The target was Peptidase M15A C-terminal domain-containing protein.

Target sequence: MLNKYFKRKEFACRCGCGTSTVDAELLQVVTDVREHFGVPVVITSGHRCAKHNANVGGAKNSMHLTGKAADIKVQGITPYRVWSYLTARYPNRYGIGSYQNFTHIDVRDGCARW

Starting antibody Fv, numbered sequentially along each chain: VH: QVQLQESGPGLVKPSETLSLTCTVSGGSISARFTDWGWIRQPPGKGLEWIGSIYSGGYTEYNPSLKSRVTISVDTSKNQFSLKMNSMTAADTAVYYCARETMVLGANPSSRNSYIFDYWGQGTLVTVSS VL: QSALTQPPSVSGAPGQRVAISCTGSSANIGSLVSVHWYQQLPRTAPKLLIYGNSNRPSGVPDRFSGSQSGTSASLVITGLQPEDEADYFCQSEDISSDAEVFGTGTKVTVL

Co-folded model of the target and the binder:
């Protein structure tokens, strides 16, 4: 899927399995972040195959396994500020987590915060 | 400093397969936000991107060449390779390997982009009977 | 895939200003896509000269400058010197195919 801000390879699994699945709803949410903050966004982790997910300590049922999650870094914006925007924008949807060096977003059915 | 060196035959017969290898030294082929590319230049002509590979194996190819090109990586040897099938005289060119690095978009509206910041010396490949 | 269009050659006397255009479409030059420039001295590999429309890597003289407007980009060399005689290539990407795209190249001749 082509988008004016993001190339498919930015979401590709970093292990090299060739997997680059990007959920369309996830892409819209990441694009919303990009447009809201008006600065470059780095996808630090997108799709993860089962092998790579295990190697990086990901959960067995991680939404990264299906291309429905992204870990993102917004240039010059703290992970907490990105988290705050997303939680305010999507108060009853998605999994959203704040980490030391990135923000996690996934398009799960339901709502999770951490 | 990262250095790249192409190796392979300088002469290929028509219809046969070109096989080139690029050896990376002074840095890891597995560096994050880094791809490894092949670019060619026919004598006296311009540059043509052939394709790129991320060290984990994800590839992108020039659509005009995609049907006959394969790029691969061997992380244990810190190398990546090009195979191009069905060579013709039109494929005679200097072949370069290069490091492809992500840079942030030039302004707020721009997408992230990719530059070729280190190049090999190039190797001439001639396709002739 | 389409190359970006550059003039085949430009020339100038030492000390003069020359400009090299790089023309594309909204899919490969515009507000969404950055343009990069490479210098290729005779019988050498290309070298990054300008990235992100206008940024100079360390070691590139300030007489080289880049800009982008609409579906075109420009490389300007002021104070032209004999060592600037080289081929110059622009580069961007095509957002419809995600392909890396080079310009057709411009030979700069110093008279």
């Amino acid at each position: 899927m082509l988008n004016k801000y993001f190339k498919r390879k930015e979401f590709a699994c970093r292990c090299g399995c060739g997997t680059s699945t990007v959920d369309a709803e996830l892409l819209q949410v990441v694009t919303d972040v990009r447009e809201h903050f008006g600065v470059p966004v780095v996808i630090t982790s997108g799709h993860r195959c089962a092998k790579h997910n295990a190697n990086v300590g990901g959960a067995k049922n991680s939404m990264h396994l299906t291309g429905k999650a992204a870990d993102i870094k917004v240039q010059g914006i703290t992970p907490y500020r990105v988290w705050s925007y997303l939680t305010a924008r999507y108060p009853n949807r998605y999994g959203i987590g704040s980490y030391q060096n990135f923000t996690h977003i996934d398009v799960r059915d339901g709502c999770a915060r951490w | 400093q990262v250095q790249l060196q192409e190796s392979g035959p300088g002469l290929v017969k028509p219809s046969e397969t070109l096989s080139l290898t690029c050896t990376v030294s002074g840095g890891s082929i597995s560096a994050r936000f880094t791809d490894w590319g092949w670019i060619r230049q026919p004598p006296g002509k311009g540059l043509e991107w052939i394709g790129s590979i991320y060290s984990g194996g994800y590839t992108e190819y020039n659509p005009s060449l995609k049907s006959r090109v394969t790029i691969s990586v061997d992380t244990s040897k810190n190398q990546f390779s090009l195979k191009m099938n069905s060579m013709t005289a039109a494929d005679t060119a200097v072949y370069y390997c290069a490091r492809e690095t992500m840079v942030l978009g030039a302004n707020p509206s721009s997408r992230n982009s990719y530059i070729f910041d280190y190049w090999g010396q190039g190797t001439l490949v001639t396709v002739s009977s | 895939q389409s190359a970006l269009t550059q003039p085949p050659s430009v020339s100038g006397a030492p000390g003069q200003r020359v400009a090299i255009s790089c023309t594309g479409s909204s899919a490969n030059i515009g507000s969404l896509v950055s343009v990069h420039w490479y210098q290729q001295l005779p019988r050498t590999a290309p070298k990054l000269l300008i990235y992100g429309n206008s940024n100079r890597p360390s070691g590139v003289p300030d007489r080289f400058s880049g800009s982008q407007s609409g579906t075109s980009a420009s490389l300007v060399i002021t104070g032209l010197q004999p060592e600037d005689e080289a081929d110059y290539f622009c580069q961007s990407e095509d957002i419809s195919s995600d392909a890396e795209v080079f310009g057709t190249g411009t030979k700069v001749t110093v008279l």

All structures were computed, and every effect on binding reflects a prediction model's assessment of the interface rather than a measurement.

## Trial 1: VH 54, 104, 107 and 112

Introduced together into the starting design, VH p.Tyr54Arg, p.Leu104Tyr, p.Asn107Glu and p.Asn112Ser produced a predicted loss in binding. The first lay in CDR-H2 and the others in CDR-H3. Neither design could be placed reliably on the target, so the loss could not be traced to any contact or single mutation. The starting design remained the parent.

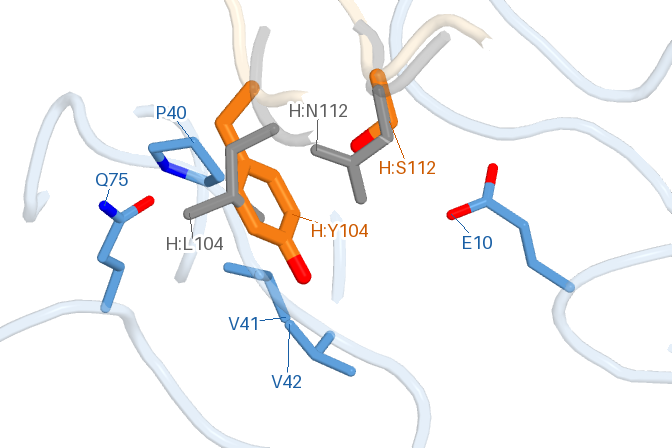
VH p.Leu104Tyr and p.Asn112Ser with target Glu10, Pro40, Val41, Val42 and Gln75, showing old side chains in gray, new ones in orange and target residues in blue. These views use one predicted model apiece and draw its polar contacts as dashes; some don't hold up in repeat predictions, and the text doesn't count them.

## Trial 2: VH 111

The model suggested that VH p.Arg111Ser left affinity lower than before. A long, cationic CDR-H3 side chain gave way to a short, neutral one, but the binding mode was uncertain in both designs and offered no explanation. The parent was kept.

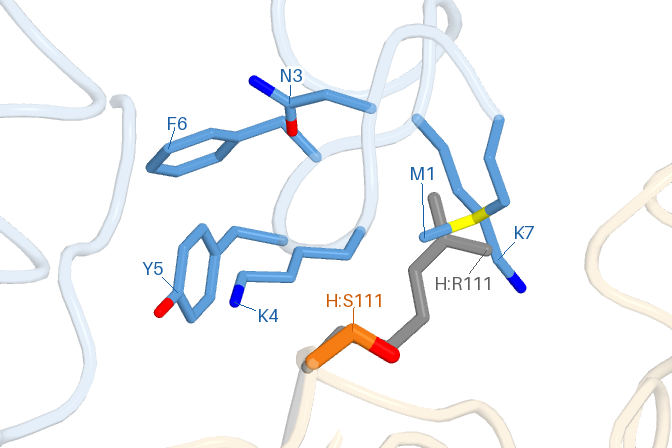
VH p.Arg111Ser with target Met1 and Asn3 to Lys7.

## Trial 3: VH 32 and 111

For VH p.Arg32Thr with p.Arg111Glu, predicted binding was lower. The pair removed a positive charge from CDR-H1 and reversed another in CDR-H3. Without a dependable model of either complex, their effects could not be separated, and neither was retained.

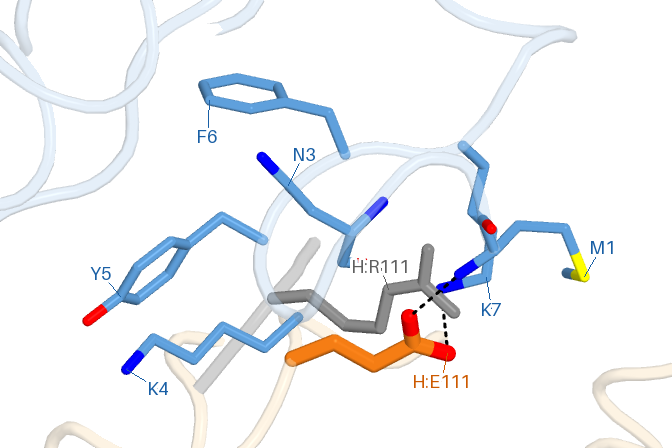
VH p.Arg111Glu with target Met1 and Asn3 to Lys7.

## Trial 4: VH 54 and 104

The combination of VH p.Tyr54Phe and p.Leu104Gln impaired predicted binding. It removed a hydroxyl from CDR-H2 and made a hydrophobic CDR-H3 position polar. The antibody's placement remained unresolved, leaving the cause unknown, and both mutations were dropped.

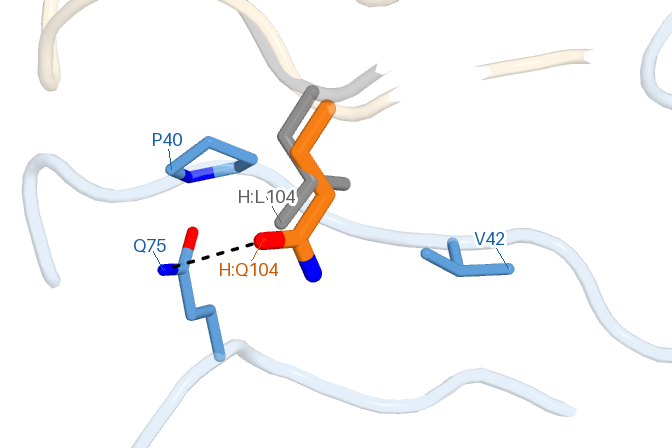
VH p.Leu104Gln with target Pro40, Val42 and Gln75.

## Trial 5: VH 35

The VH p.Asp35Tyr mutant looked like an improvement in predicted binding. Whereas the parent had no settled orientation, the mutant docked with Tyr35 of CDR-H1 lying against target Lys9 and hydrogen bonding to its backbone. An aromatic ring can cover the aliphatic stem of a lysine, which probably suited this helical site better than a short carboxylate did. The mutant became the parent.

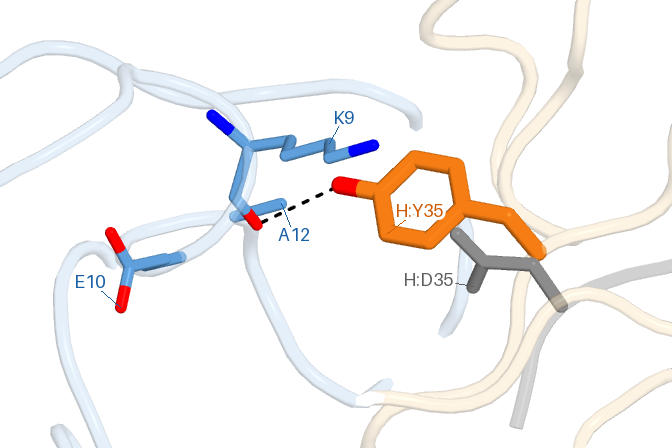
VH p.Asp35Tyr with target Lys9, Glu10 and Ala12.

## Trial 6: VH 110

Introduced into the parent, VH p.Ser110Thr produced essentially no net change in predicted binding. Both residues hydrogen bonded to target Arg34 through the CDR-H3 backbone, an interaction with little apparent need for an extra methyl group. VH Arg111 gained a hydrogen bond to the backbone of target Phe6 without evident benefit. Ser110 was kept.

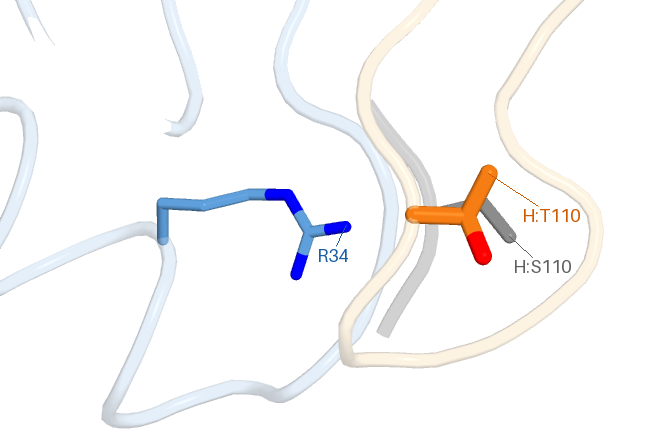
VH p.Ser110Thr with target Arg34.

## Trial 7: VL 98

The model suggested that VL p.Asp98Val left affinity far lower than before. In CDR-L3, Asp98 had hydrogen bonded to the backbone of target Met1 and rested against Met1 and Lys7. With valine, the complex could no longer be modelled with confidence. Losing a hydrogen bond acceptor and a negative charge beside the target's lysine-rich N-terminal segment was a plausible cause. Asp98 was kept.

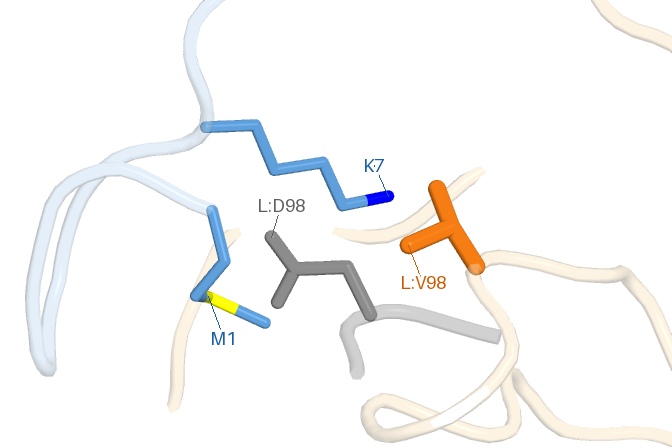
VL p.Asp98Val with target Met1 and Lys7.

## Trial 8: VH 58

For VH p.Tyr58Val, predicted binding was about steady. Tyr58 of CDR-H2 had contacted target Lys9 and Gly18, whereas the shorter valine reached only Gly18. The ring's contact with Lys9 therefore seemed dispensable in this background. The parent was unchanged.

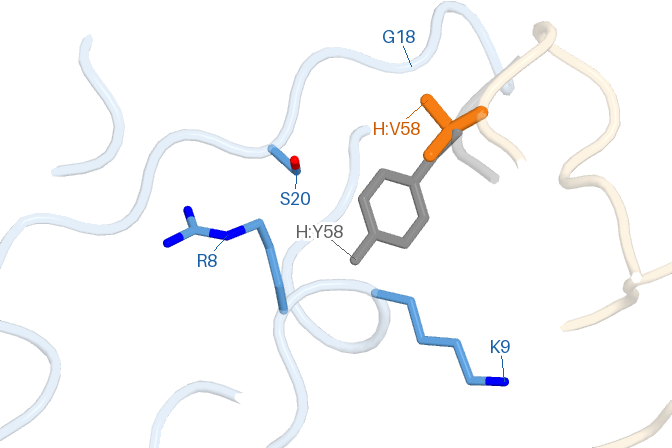
VH p.Tyr58Val with target Arg8, Lys9, Gly18 and Ser20.

## Trial 9: VL 96

VL p.Ser96Asn did not appreciably move predicted binding. Serine and asparagine at this CDR-L3 position both only grazed target Met1, consistent with a peripheral site that tolerated either small polar residue. The mutation was not carried forward.

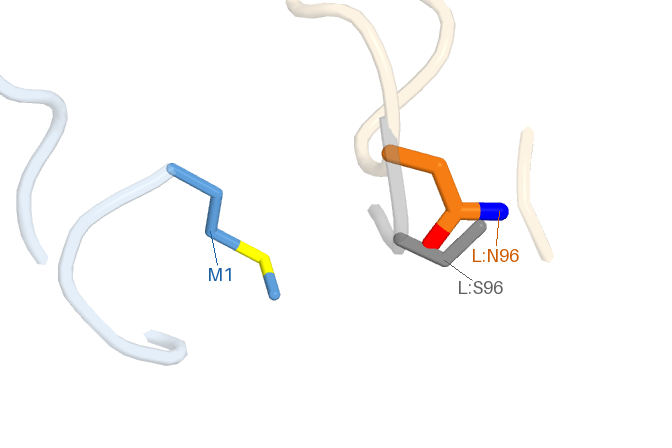
VL p.Ser96Asn with target Met1.

## Trial 10: VH 35 and 108

The double mutant VH p.Tyr35Phe and p.Pro108Arg appeared to be a step forward in predicted binding. Phe35 still lay against target Lys9 but lacked the hydroxyl needed to bond to its backbone. In CDR-H3, Arg108 kept the main-chain hydrogen bond that proline had made to target Arg34 and added packing against Gly38.

Contacts also shifted elsewhere. The VH Ser30 backbone and VH Tyr54 gained hydrogen bonds to target Arg14, and a backbone bond between VH Gly56 and target Cys17 appeared as one between VH Gly57 and target Gly16 was lost. Neither mutation could be credited alone, although the hydroxyl at VH 35 was evidently not essential. Both entered the parent.

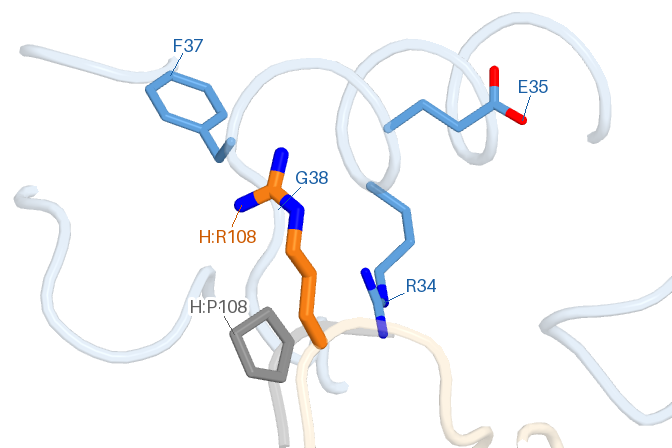
VH p.Pro108Arg with target Arg34, Glu35, Phe37 and Gly38.

## Trial 11: VH 32 and 111

Introduced into the parent, VH p.Arg32Ile and p.Arg111Ile produced a large predicted loss in binding. Arg32 had hydrogen bonded to the backbone of target Thr44, despite lying near the like charge of target Arg14, and Arg111 had stretched along target Tyr5 and Lys7. The mutant had no reliable docking arrangement. Isoleucine lacks arginine's reach and hydrogen bond donors, which may have outweighed any relief of repulsion, though the two positions were not separated. Both arginines were kept.

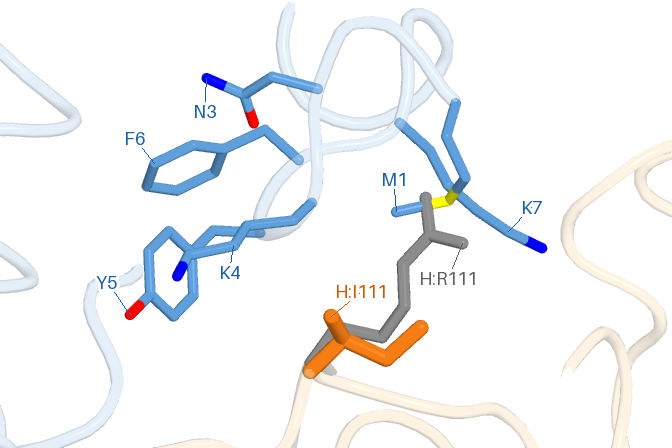
VH p.Arg111Ile with target Met1 and Asn3 to Lys7.

## Trial 12: VH 102

The model suggested that VH p.Met102Leu left affinity higher than before. Methionine had packed against Val42 in a target strand, whereas leucine only brushed Val42 and Glu10, so direct contact did not explain the gain. The backbone of VH Asn112, however, acquired a hydrogen bond to target Lys7, suggesting that leucine let CDR-H3 settle more favorably. Leu102 was carried forward.

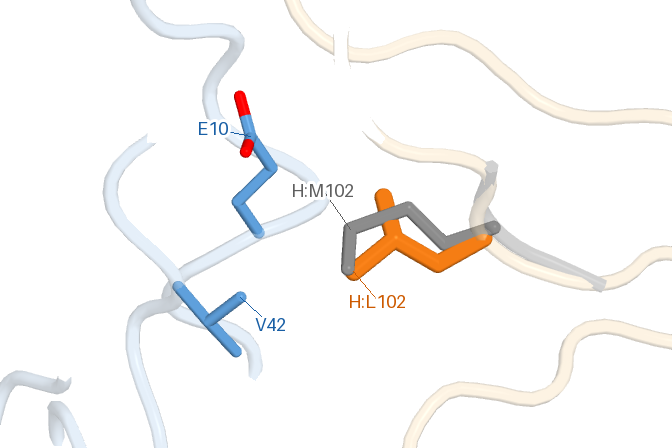
VH p.Met102Leu with target Glu10 and Val42.

## Trial 13: VH 110

For VH p.Ser110Thr, now tested in the updated parent, predicted binding was again about steady. The main-chain hydrogen bond to target Arg34 persisted, supporting the inference that it worked equally well with either side chain. Ser110 remained.

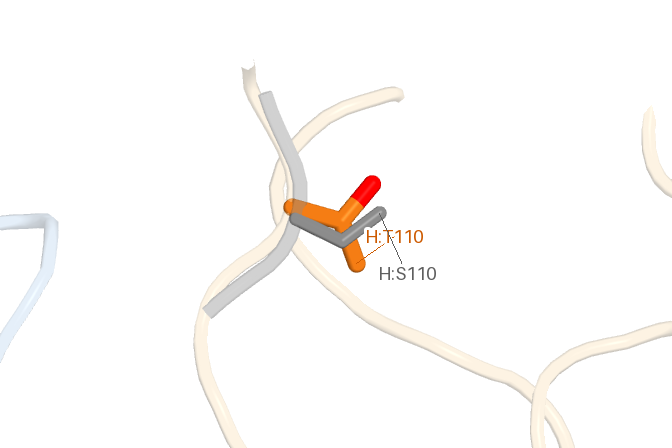
VH p.Ser110Thr, with no target residue close enough to be drawn.

## Trial 14: VH 54

VH p.Tyr54Asn improved predicted binding. Tyrosine had lain across target Ala12, Cys13 and Arg14, while asparagine instead hydrogen bonded to the Cys13 backbone. VH Ser55 and the backbone of VH Gly56 also gained hydrogen bonds to the target Arg14 backbone. The compact amide probably allowed CDR-H2 to pair more closely with this loop's exposed main chain. The bulkier arginine and phenylalanine had failed to help here, although only in combinations and in the starting design. Asn54 joined the parent.

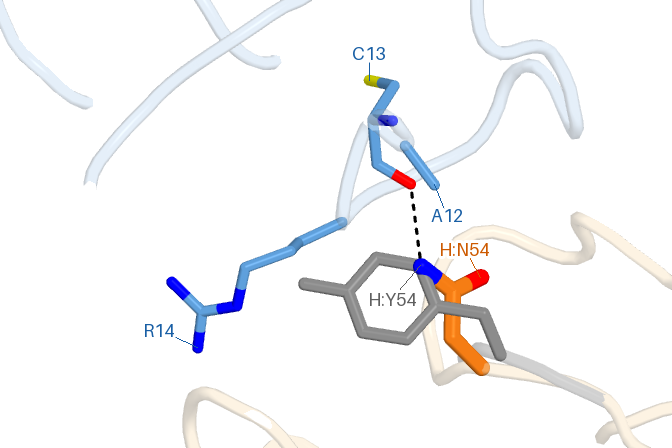
VH p.Tyr54Asn with target Ala12, Cys13 and Arg14.

## Trial 15: VH 115

The VH p.Ile115Glu mutant looked roughly equivalent to the parent in predicted binding. Neither residue at this CDR-H3 position made lasting contact with the target, so the added charge apparently had no partner. Ile115 was kept.

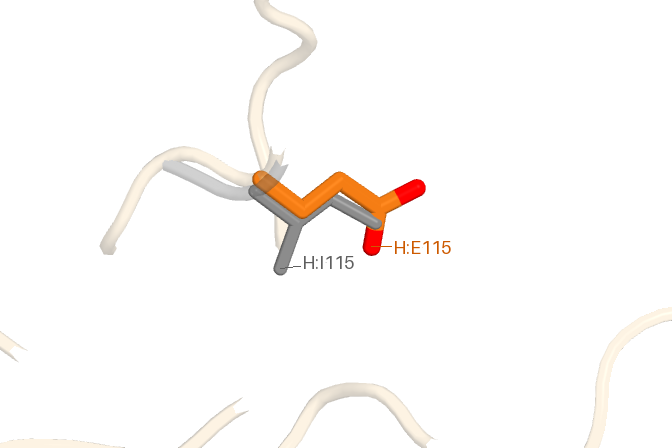
VH p.Ile115Glu, with no target residue near enough to be shown.

## Trial 16: VH 56

Introduced into the parent, VH p.Gly56Trp produced a large predicted loss in binding. Glycine had formed backbone-to-backbone hydrogen bonds with target Arg14 and Gly18. Tryptophan packed against target Arg14 and Cys15 and bonded to the backbones of Arg14 and Gly16, while VH Arg111 gained a bond to the target Phe6 backbone.

However, VH Asn54 and Ser55 lost their bonds to the backbones of target Cys13 and Arg14, respectively, and VH Tyr58 lost contact with target Arg8. The indole probably disturbed the close fit of CDR-H2 at a cost that its own contacts could not repay. Gly56 was kept.

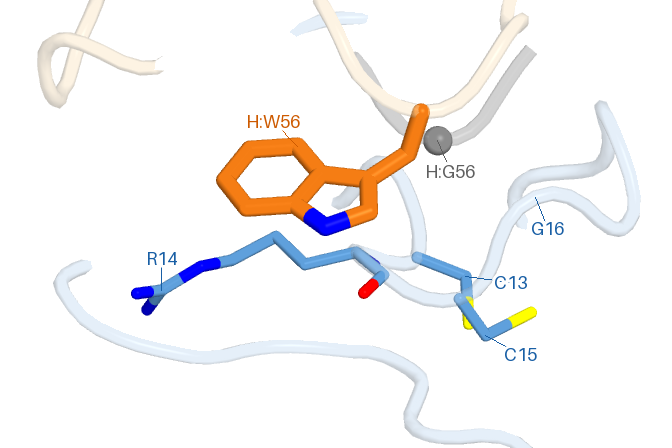
VH p.Gly56Trp with target Cys13, Arg14, Cys15 and Gly16.

## Trial 17: VH 35, 57 and 107 and VL 34

The model suggested that VH p.Phe35Tyr, p.Gly57Ala and p.Asn107Ser, together with VL p.Ser34Asp, left affinity higher than before. Tyr35 restored the hydrogen bond to the target Lys9 backbone while retaining the packing. In CDR-H2, Ala57 rested against target Gly16, whereas glycine had only skimmed target Gly18. VH 107 remained in marginal contact with target Arg34, and VL 34 in CDR-L1 had no persistent contact before or after. The changes at VH 35 and 57 offered the most direct explanation, but none was isolated. All four were retained.

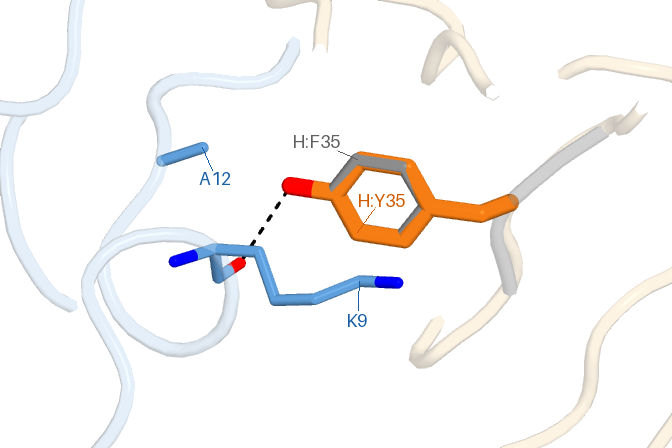
VH p.Phe35Tyr with target Lys9 and Ala12.

## Final design and target preferences

The best design was that of trial 17, which had a confidently modelled interface and far better predicted binding than the start. It carried VH p.Asp35Tyr, p.Tyr54Asn, p.Gly57Ala, p.Met102Leu, p.Asn107Ser and p.Pro108Arg, and VL p.Ser34Asp.

Final sequences: VH: QVQLQESGPGLVKPSETLSLTCTVSGGSISARFTYWGWIRQPPGKGLEWIGSINSGAYTEYNPSLKSRVTISVDTSKNQFSLKMNSMTAADTAVYYCARETLVLGASRSSRNSYIFDYWGQGTLVTVSS VL: QSALTQPPSVSGAPGQRVAISCTGSSANIGSLVDVHWYQQLPRTAPKLLIYGNSNRPSGVPDRFSGSQSGTSASLVITGLQPEDEADYFCQSEDISSDAEVFGTGTKVTVL

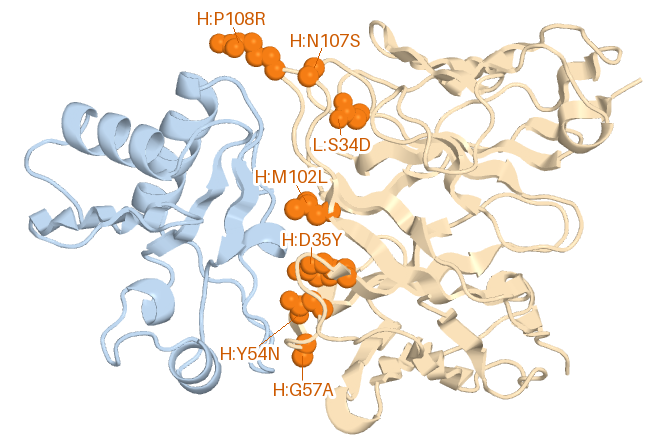
The whole final complex, with the target in pale blue, the binder in pale orange and side chains that differ from the start as orange spheres.

Around target Lys7 and Lys9, the predictions favored aromatic packing combined with acidic partners. An aromatic residue at VH 35 was the best-supported feature, with either tyrosine or phenylalanine accommodated. VH Tyr114 contacted both lysines, VH Glu100 and VL Glu100 formed salt bridges with Lys9, and VL Glu93 formed one with Lys7, although these four positions were never varied. Along the target's N-terminal segment, the predictions favored acidic VL Asp98 and the long side chain of VH Arg111.

At the target loop from Cys13 to Gly18, the predictions favored small residues able to bond with the main chain, namely VH Asn54, Ser55 and Gly56, with Ala57 alongside. CDR-H3 reached target Arg34 through the backbone of VH 108 and 110, the latter accepting serine or threonine. Leucine was preferred to methionine at VH 102, possibly through loop shape. VH Arg32 and Phe33 engaged the target strand bearing Val42 and Thr44, although the contribution of neither was isolated.

The predictions argued against a bulky residue at VH 56, a hydrophobic replacement for VL Asp98, and removal of VH Arg111, alone or with Arg32. They showed little to be gained from the substitutions tried at VH 58, 110 and 115 or VL 96.